Side-chain substitutions in a nanobody against a Tistrella ACT domain-containing protein

The target was an ACT domain-containing protein from Tistrella.

Target sequence, possibly a single domain: MLTATLSTTTAHLAPAAEAVAPATACFFVVAAAEVGTMSRVLEVFALRSLLPSRWHSQRVGGRADEVHIDVQLDDVVPGEAEKLARKLRQLVEVRQVLITFKAVAD

Starting nanobody, numbered sequentially along the chain: QWQLVESGGGLVQAGGSLRLSCTASGFTLSIALVGWYRQTAGNEREWVAFIFPSGRTKYADSVKGRFTISRDNAKNTVYLQMNSLKPEDTAVYYCAALALGPLSETHWGQGTPVTVSS

In silico complex, binder last:
Amino acid sequence: MLTATLSTTTAHLAPAAEAVAPATACFFVVAAAEVGTMSRVLEVFALRSLLPSRWHSQRVGGRADEVHIDVQLDDVVPGEAEKLARKLRQLVEVRQVLITFKAVAD
Amino acid sequence: QWQLVESGGGLVQAGGSLRLSCTASGFTLSIALVGWYRQTAGNEREWVAFIFPSGRTKYADSVKGRFTISRDNAKNTVYLQMNSLKPEDTAVYYCAALALGPLSETHWGQGTPVTVSS
Repeated sequence: MLTATLSTTTAHLAPAAEAVAPATACFFVVAAAEVGTMSRVLEVFALRSLLPSRWHSQRVGGRADEVHIDVQLDDVVPGEAEKLARKLRQLVEVRQVLITFKAVAD
Repeated sequence: QWQLVESGGGLVQAGGSLRLSCTASGFTLSIALVGWYRQTAGNEREWVAFIFPSGRTKYADSVKGRFTISRDNAKNTVYLQMNSLKPEDTAVYYCAALALGPLSETHWGQGTPVTVSS
């Protein structure tokens, strides 16, 4: 079975690979703009003792009461970022989560 | 210009108490997720406690029942009351805050050292 996923700007990601340099994970979250949605999204990070380095949110049109939340988390390994995305997708208010990675935290 | 300034650290005997303060200037802590972290030499920074904008709090298991995080909005200050201190609590304590708004960045203080002697 050939499964490989890039986790940084390098061309390799393997289960047995050594720890790669920390990267910045950027989460793009689309959610219902309900009372408590932003707090519940934030709690996914806070319950794991993680404090996002950046947070950008805006209520968007097209469909009433939708919010887009961009969350940046520095110094994270790709496996941890993927676990966070899975937890975010489990929230009833969350409709979509996308992750991208930057090679350099800054 | 945004600043977080910690104070209240020092030397205390085991079983004693200290209260740490984290005062913000340039932004409002009442709308922020504020946390305390601690770090010993050669180790990664360890989360200690959070206070949410709502006033909800959460604590690391190692400090539950001994530490209390609180906020005084009039003074734009967050406190960490540390009781029943143990030598294992010896660390540099850092305050960090992320204001929840349209665009926010996390701010860190420079740290305040706490030493608990046996």

All structures and binding effects described here were predicted by computation, and none was measured.

1. S104L was predicted to weaken binding relative to the starting nanobody, the first baseline. Ser104, in the binder's CDR3 loop, had formed a backbone-to-backbone hydrogen bond with target Trp55, whereas the leucine candidate could not be placed confidently on the target. Such a bond needs no particular side chain, but a bulkier one may have hindered the close approach of the two backbones.

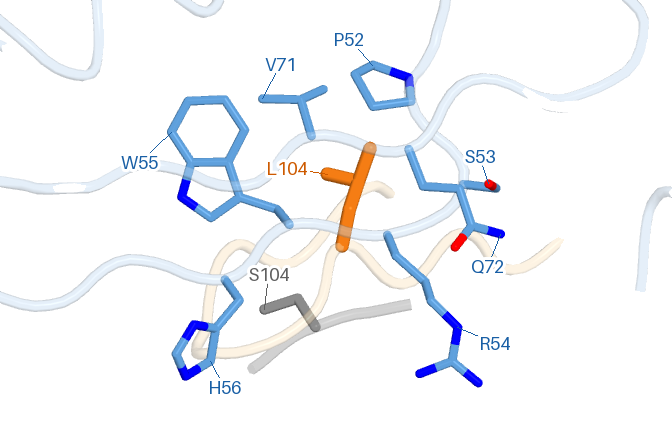
S104L overlaid on the baseline pose near target Arg54, Trp55 and His56, with the old side chain gray, the new one orange and target residues blue. Dashes in these pictures mark polar contacts in a single prediction; the discussion ignores those that don't recur across predictions.

2. A96W+S104Y was also expected to give a weaker binder. Binder Ala96 had only grazed target Leu51, while Ser104 had paired with the target backbone. Two large aromatic rings may have crowded these sites, but no reliable complex emerged to show whether either did.

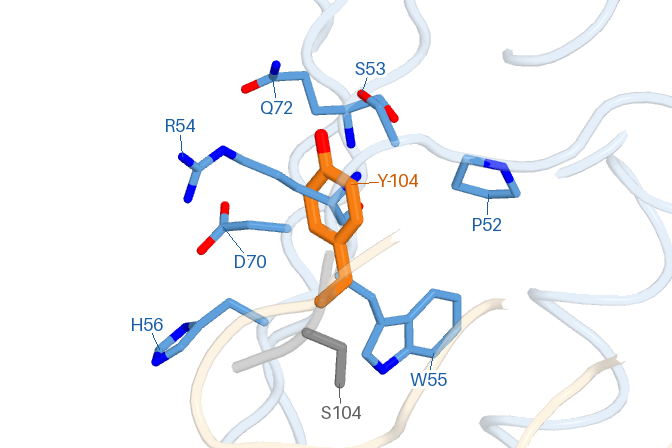
S104Y overlaid on the baseline pose beside target Arg54, Trp55 and His56.

3. With L98M, predicted binding weakened. Leu98 in CDR3 had rested against target Pro52 and Trp55, and the methionine candidate's position was uncertain. Both side chains are hydrophobic, which suggested that leucine's compact, branched shape suited those rings better than a flexible chain.

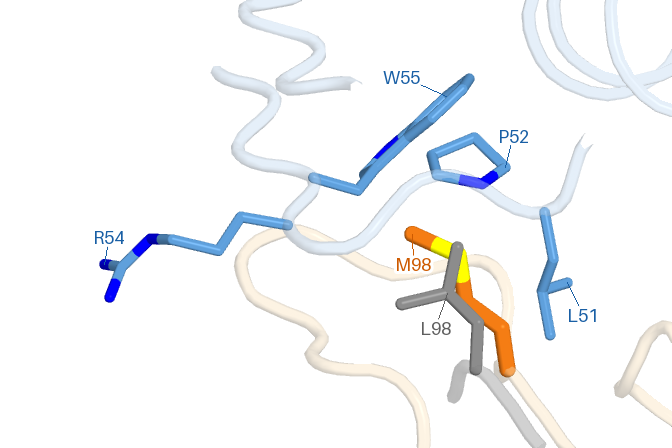
L98M with target Leu51, Pro52, Arg54 and Trp55.

4. The R56A+G101D candidate was expected to be a weaker binder. Arg56 in CDR2 had formed a salt bridge with target Glu43, and Gly101 in CDR3 had brushed target Trp55 and Ser57. Alanine cannot keep that bridge, and aspartate adds a negative charge, but the two effects were not separated and the new contacts remained unresolved.

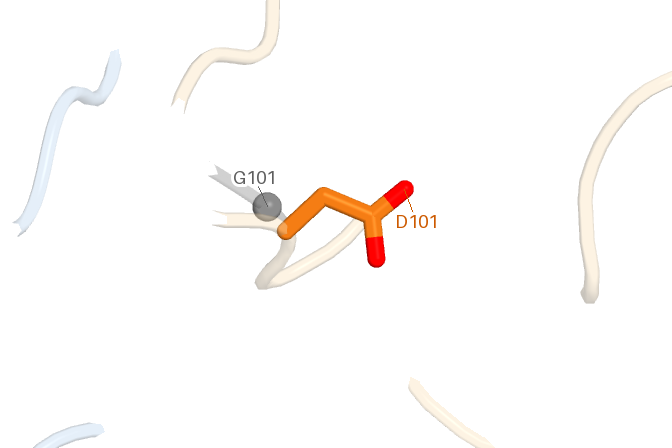
G101D, with no target residue near enough to be drawn.

5. L98F+G101P was predicted to weaken binding, and it yielded no dependable pose. Phenylalanine may have fitted poorly where binder Leu98 had met target Pro52 and Trp55. Alternatively, exchanging flexible glycine for rigid proline may have distorted CDR3.

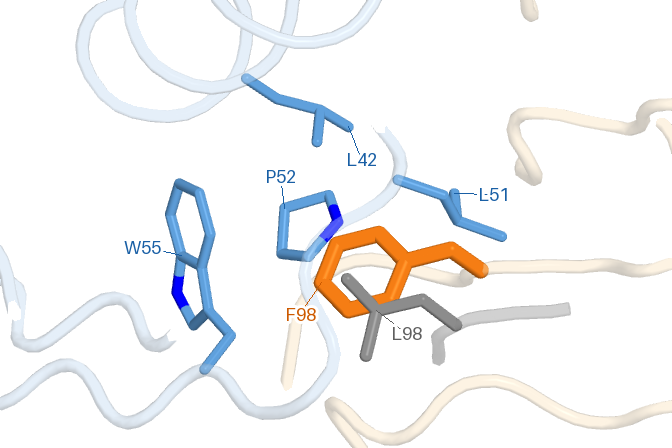
L98F among target Leu42, Leu51, Pro52 and Trp55.

6. K58L+G101T was predicted to strengthen binding and became the baseline. Leu58 in CDR2 lay against target Leu47, as lysine had, and binder Thr101 made the same marginal contact with target Trp55 and Ser57 as glycine. The unchanged partners left the gain unexplained. Leucine may have suited its hydrophobic neighbour better, or threonine may have steadied the loop, but neither substitution was tried alone.

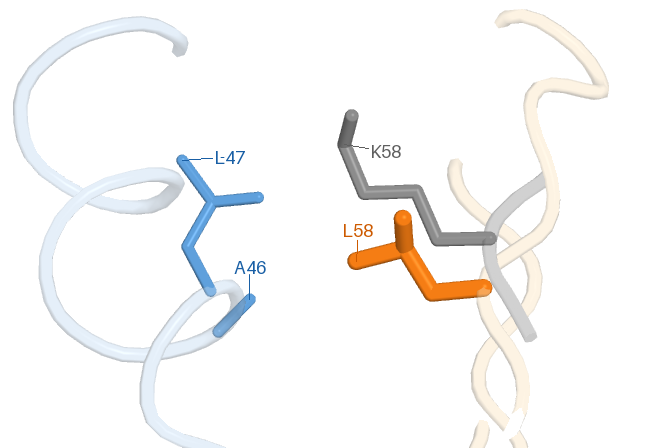
K58L beside target Ala46 and Leu47.

7. S104W was expected to make a much weaker binder than the new baseline. The backbone bond from binder Ser104 to target Trp55 gave way to a complex that could not be modelled with confidence. As with leucine, the likely difficulty was too much bulk beside the target strand.

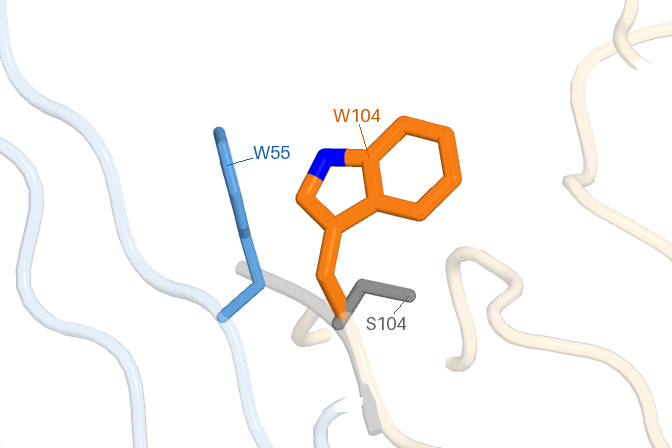
S104W next to target Trp55.

8. For P102V+S104G, the prediction was weaker binding. Binder positions 102 and 104 kept their backbone hydrogen bonds to target Ser57 and Trp55, respectively, so the contacts did not account for the loss. Removing proline and introducing glycine both loosen a chain, which could have raised the cost of ordering CDR3.

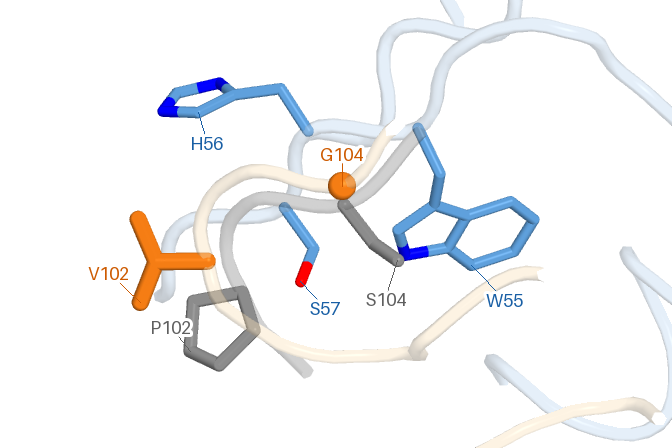
P102V+S104G along target Trp55, His56 and Ser57.

9. P102L on its own was predicted to weaken binding. Binder Leu102 retained proline's backbone bond to target Ser57, and binder Thr101 even gained a backbone hydrogen bond to that residue. The extra bond did not translate into a better design, perhaps because proline's ring had held the loop in a useful shape.

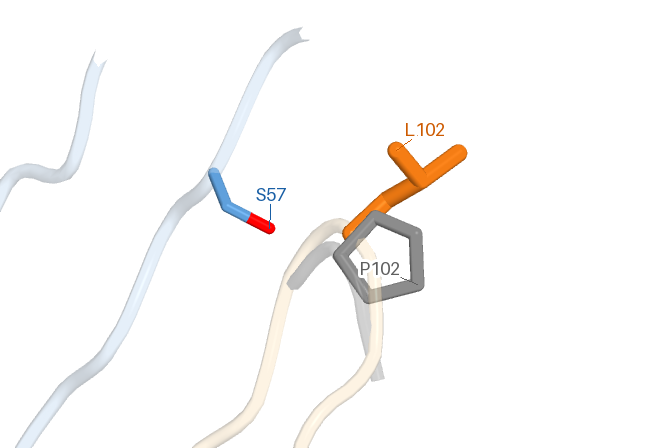
P102L beside target Ser57.

10. A weaker binder was expected from R56F+P102A, whose placement on the target was unreliable. Phenylalanine lacked the charge for binder Arg56's salt bridge to target Glu43, and alanine removed the rigid ring of the residue paired with target Ser57. Either loss could have contributed.

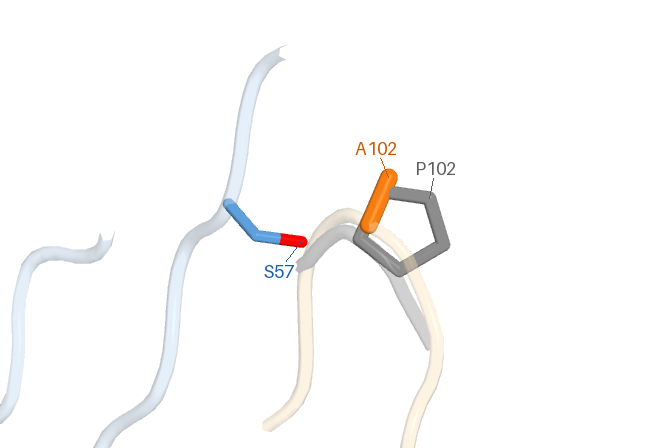
P102A near target Ser57.

11. R56W weakened predicted binding. The binder's new tryptophan lay against target Glu43 and Leu47, but the salt bridge to Glu43 was gone. This single substitution suggested that a broad aromatic surface could not replace charge pairing, in keeping with the candidates that carried alanine or phenylalanine here.

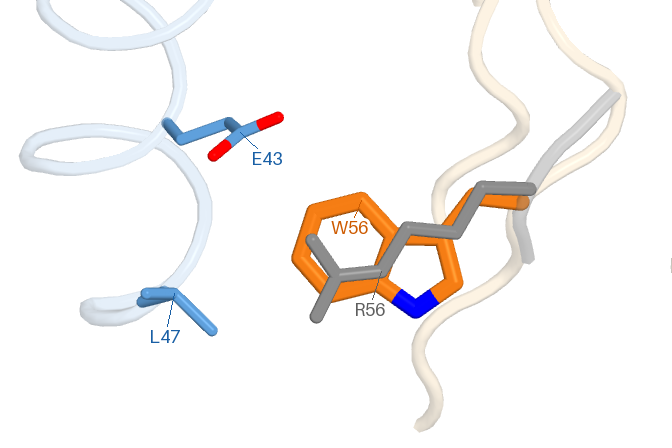
R56W with target Glu43 and Leu47.

12. T101A+E105R was predicted to weaken binding greatly, and no trustworthy pose was found. Binder Thr101 had hardly touched the target, whereas Glu105 in CDR3 had both lain against target Arg54 and formed a salt bridge with it. Repulsion between two arginines was a plausible cause, although the alanine's share was unknown.

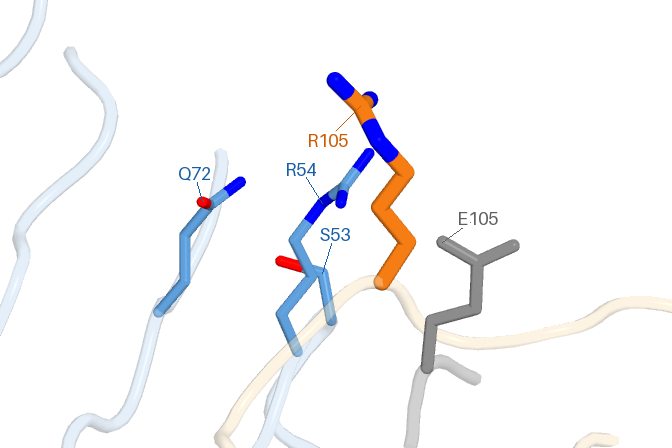
E105R overlaid on the baseline pose near target Ser53, Arg54 and Gln72.

13. The L98E+S104M candidate was expected to be a far weaker binder. Glutamate brought a charge to the hydrophobic contact with target Pro52 and Trp55, and methionine enlarged the residue paired with the Trp55 backbone. Burial of a charge and crowding were both possible penalties, but the modelled complex was too uncertain to confirm either.

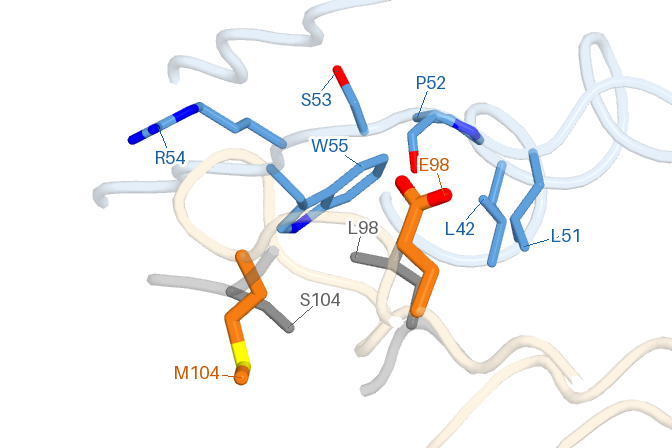
L98E+S104M overlaid on the baseline pose near target Leu51, Pro52, Arg54 and Trp55.

14. Predicted binding weakened sharply with F50I+P102S, which left the binder without a well-defined position. In the baseline, Phe50 of CDR2 had covered target Ala46, Ser49 and Leu51, a patch that the smaller isoleucine may have failed to span. Serine may also have loosened CDR3 where it bonded to target Ser57.

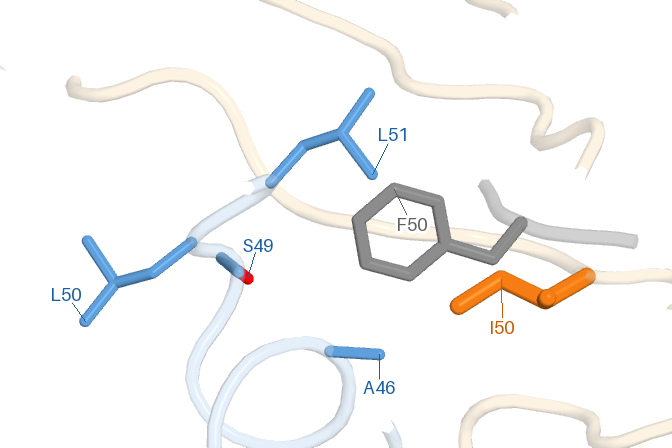
F50I with target Ala46, Ser49, Leu50 and Leu51.

15. A97Q+L100I was likewise expected to give a much weaker binder, and its contacts could not be assigned. Binder Ala97 had made no steady target contact, while Leu100 had nestled against target Leu42 and Trp55. Isoleucine branches nearer the backbone and might have spoiled that fit, or glutamine might have disturbed the base of CDR3.

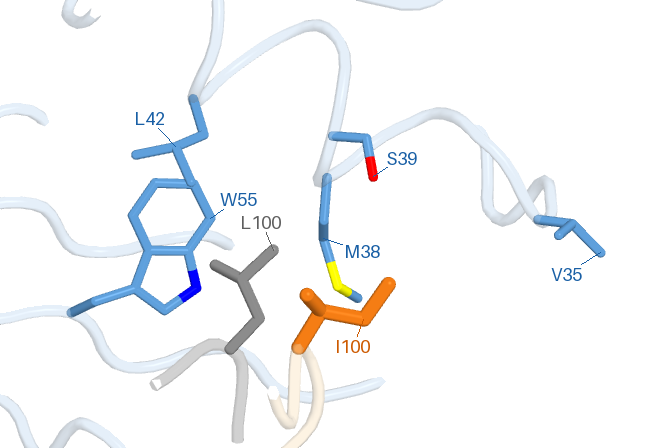
L100I among target Met38, Ser39, Leu42 and Trp55.

16. A96W alone was predicted to weaken binding severely. Alanine's light contact with target Leu51 was replaced by no convincing bound arrangement. A residue that scarcely reaches the target need not have free space around it, and tryptophan was probably too large here.

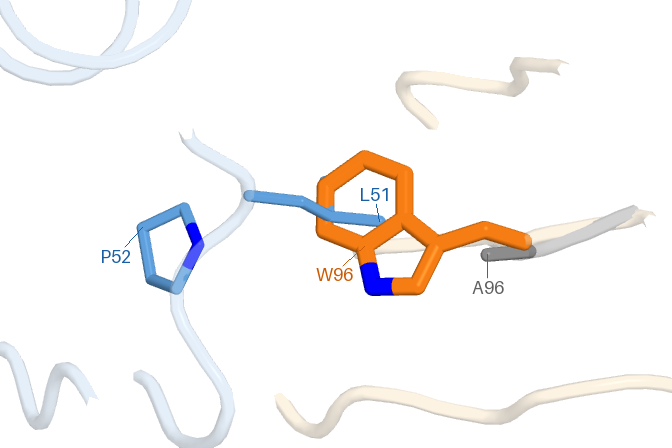
A96W overlaid on the baseline pose beside target Leu51 and Pro52.

17. With L33Y+F52H, the nanobody was expected to be a far weaker binder. Leu33 in CDR1 had contacted target Leu42, Ala46 and Leu51, and Phe52 in CDR2 had leaned on target Glu43 and Ala46. The larger, more polar tyrosine may have clashed with the hydrophobic patch, but the pose was doubtful and histidine's effect was not isolated.

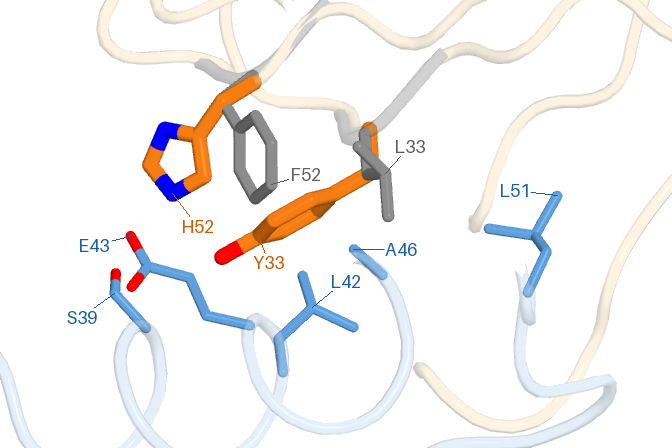
L33Y+F52H overlaid on the baseline pose near target Leu42, Glu43, Ala46 and Leu51.

18. F52T was predicted to strengthen binding greatly and was carried forward. Where phenylalanine had lain against target Glu43 and Ala46, binder Thr52 both touched Glu43 and hydrogen-bonded to it. Binder Ser54 gained its own hydrogen bond to Glu43, while binder Pro53 and Phe50 reached target Leu42 and Leu50, respectively. A small hydroxyl-bearing side chain apparently suited the carboxylate better and let CDR2 settle closer to the target helix.

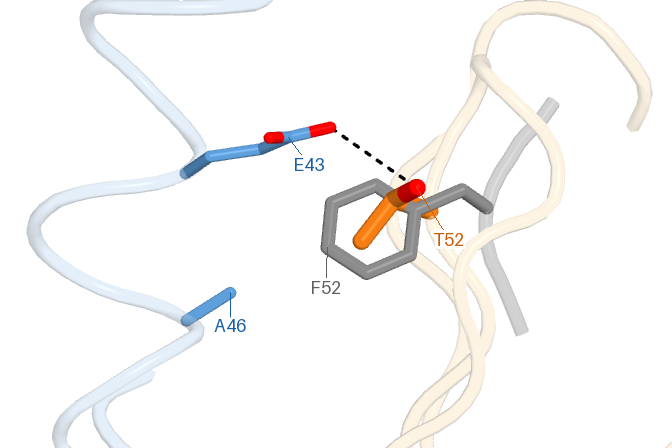
F52T beside target Glu43 and Ala46.

The best design overall carried F52T+K58L+G101T. Its interface was modelled with confidence, and it was expected to be a much stronger binder than the starting nanobody.

Final sequence: QWQLVESGGGLVQAGGSLRLSCTASGFTLSIALVGWYRQTAGNEREWVAFITPSGRTLYADSVKGRFTISRDNAKNTVYLQMNSLKPEDTAVYYCAALALTPLSETHWGQGTPVTVSS

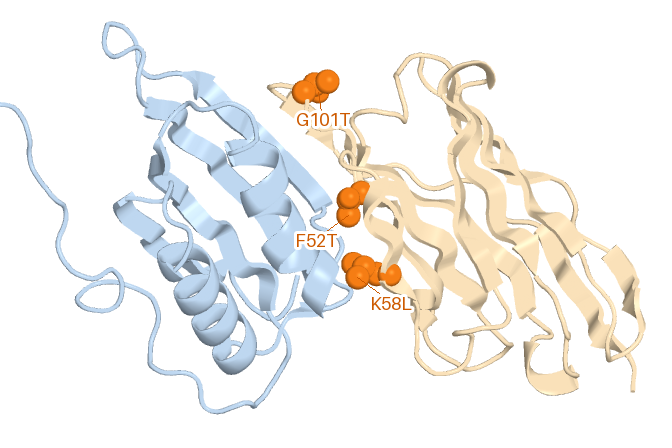
The whole final complex, with the target pale blue, the binder pale orange and the F52T, K58L and G101T side chains as orange spheres.

Along the target helix, the predictions favored polar partners around Glu43: small hydrogen-bonding side chains at binder positions 52 and 54, and positively charged Arg56. Hydrophobic binder residues Leu33, Phe50 and Leu58 covered the neighbouring target surface of Leu42, Ala46, Leu47 and Leu51, although Leu58 was favored only jointly with Thr101.

Along the target strand, the predictions favored a CDR3 whose Pro102, Ser104 and Thr106 paired by backbone with target Ser57, Trp55 and Ser53. Proline's rigidity and serine's small size appeared to support that pairing. The binder's leucines at 98 and 100 met target Trp55, and its Glu105 complemented target Arg54.

The predictions argued against bulk at binder positions 96 and 104, and against replacing Leu98, Pro102 or Arg56. Charge reversal at 105 and the substitutions at 33, 50 and 100 also looked unfavorable, though each was seen only alongside a second change.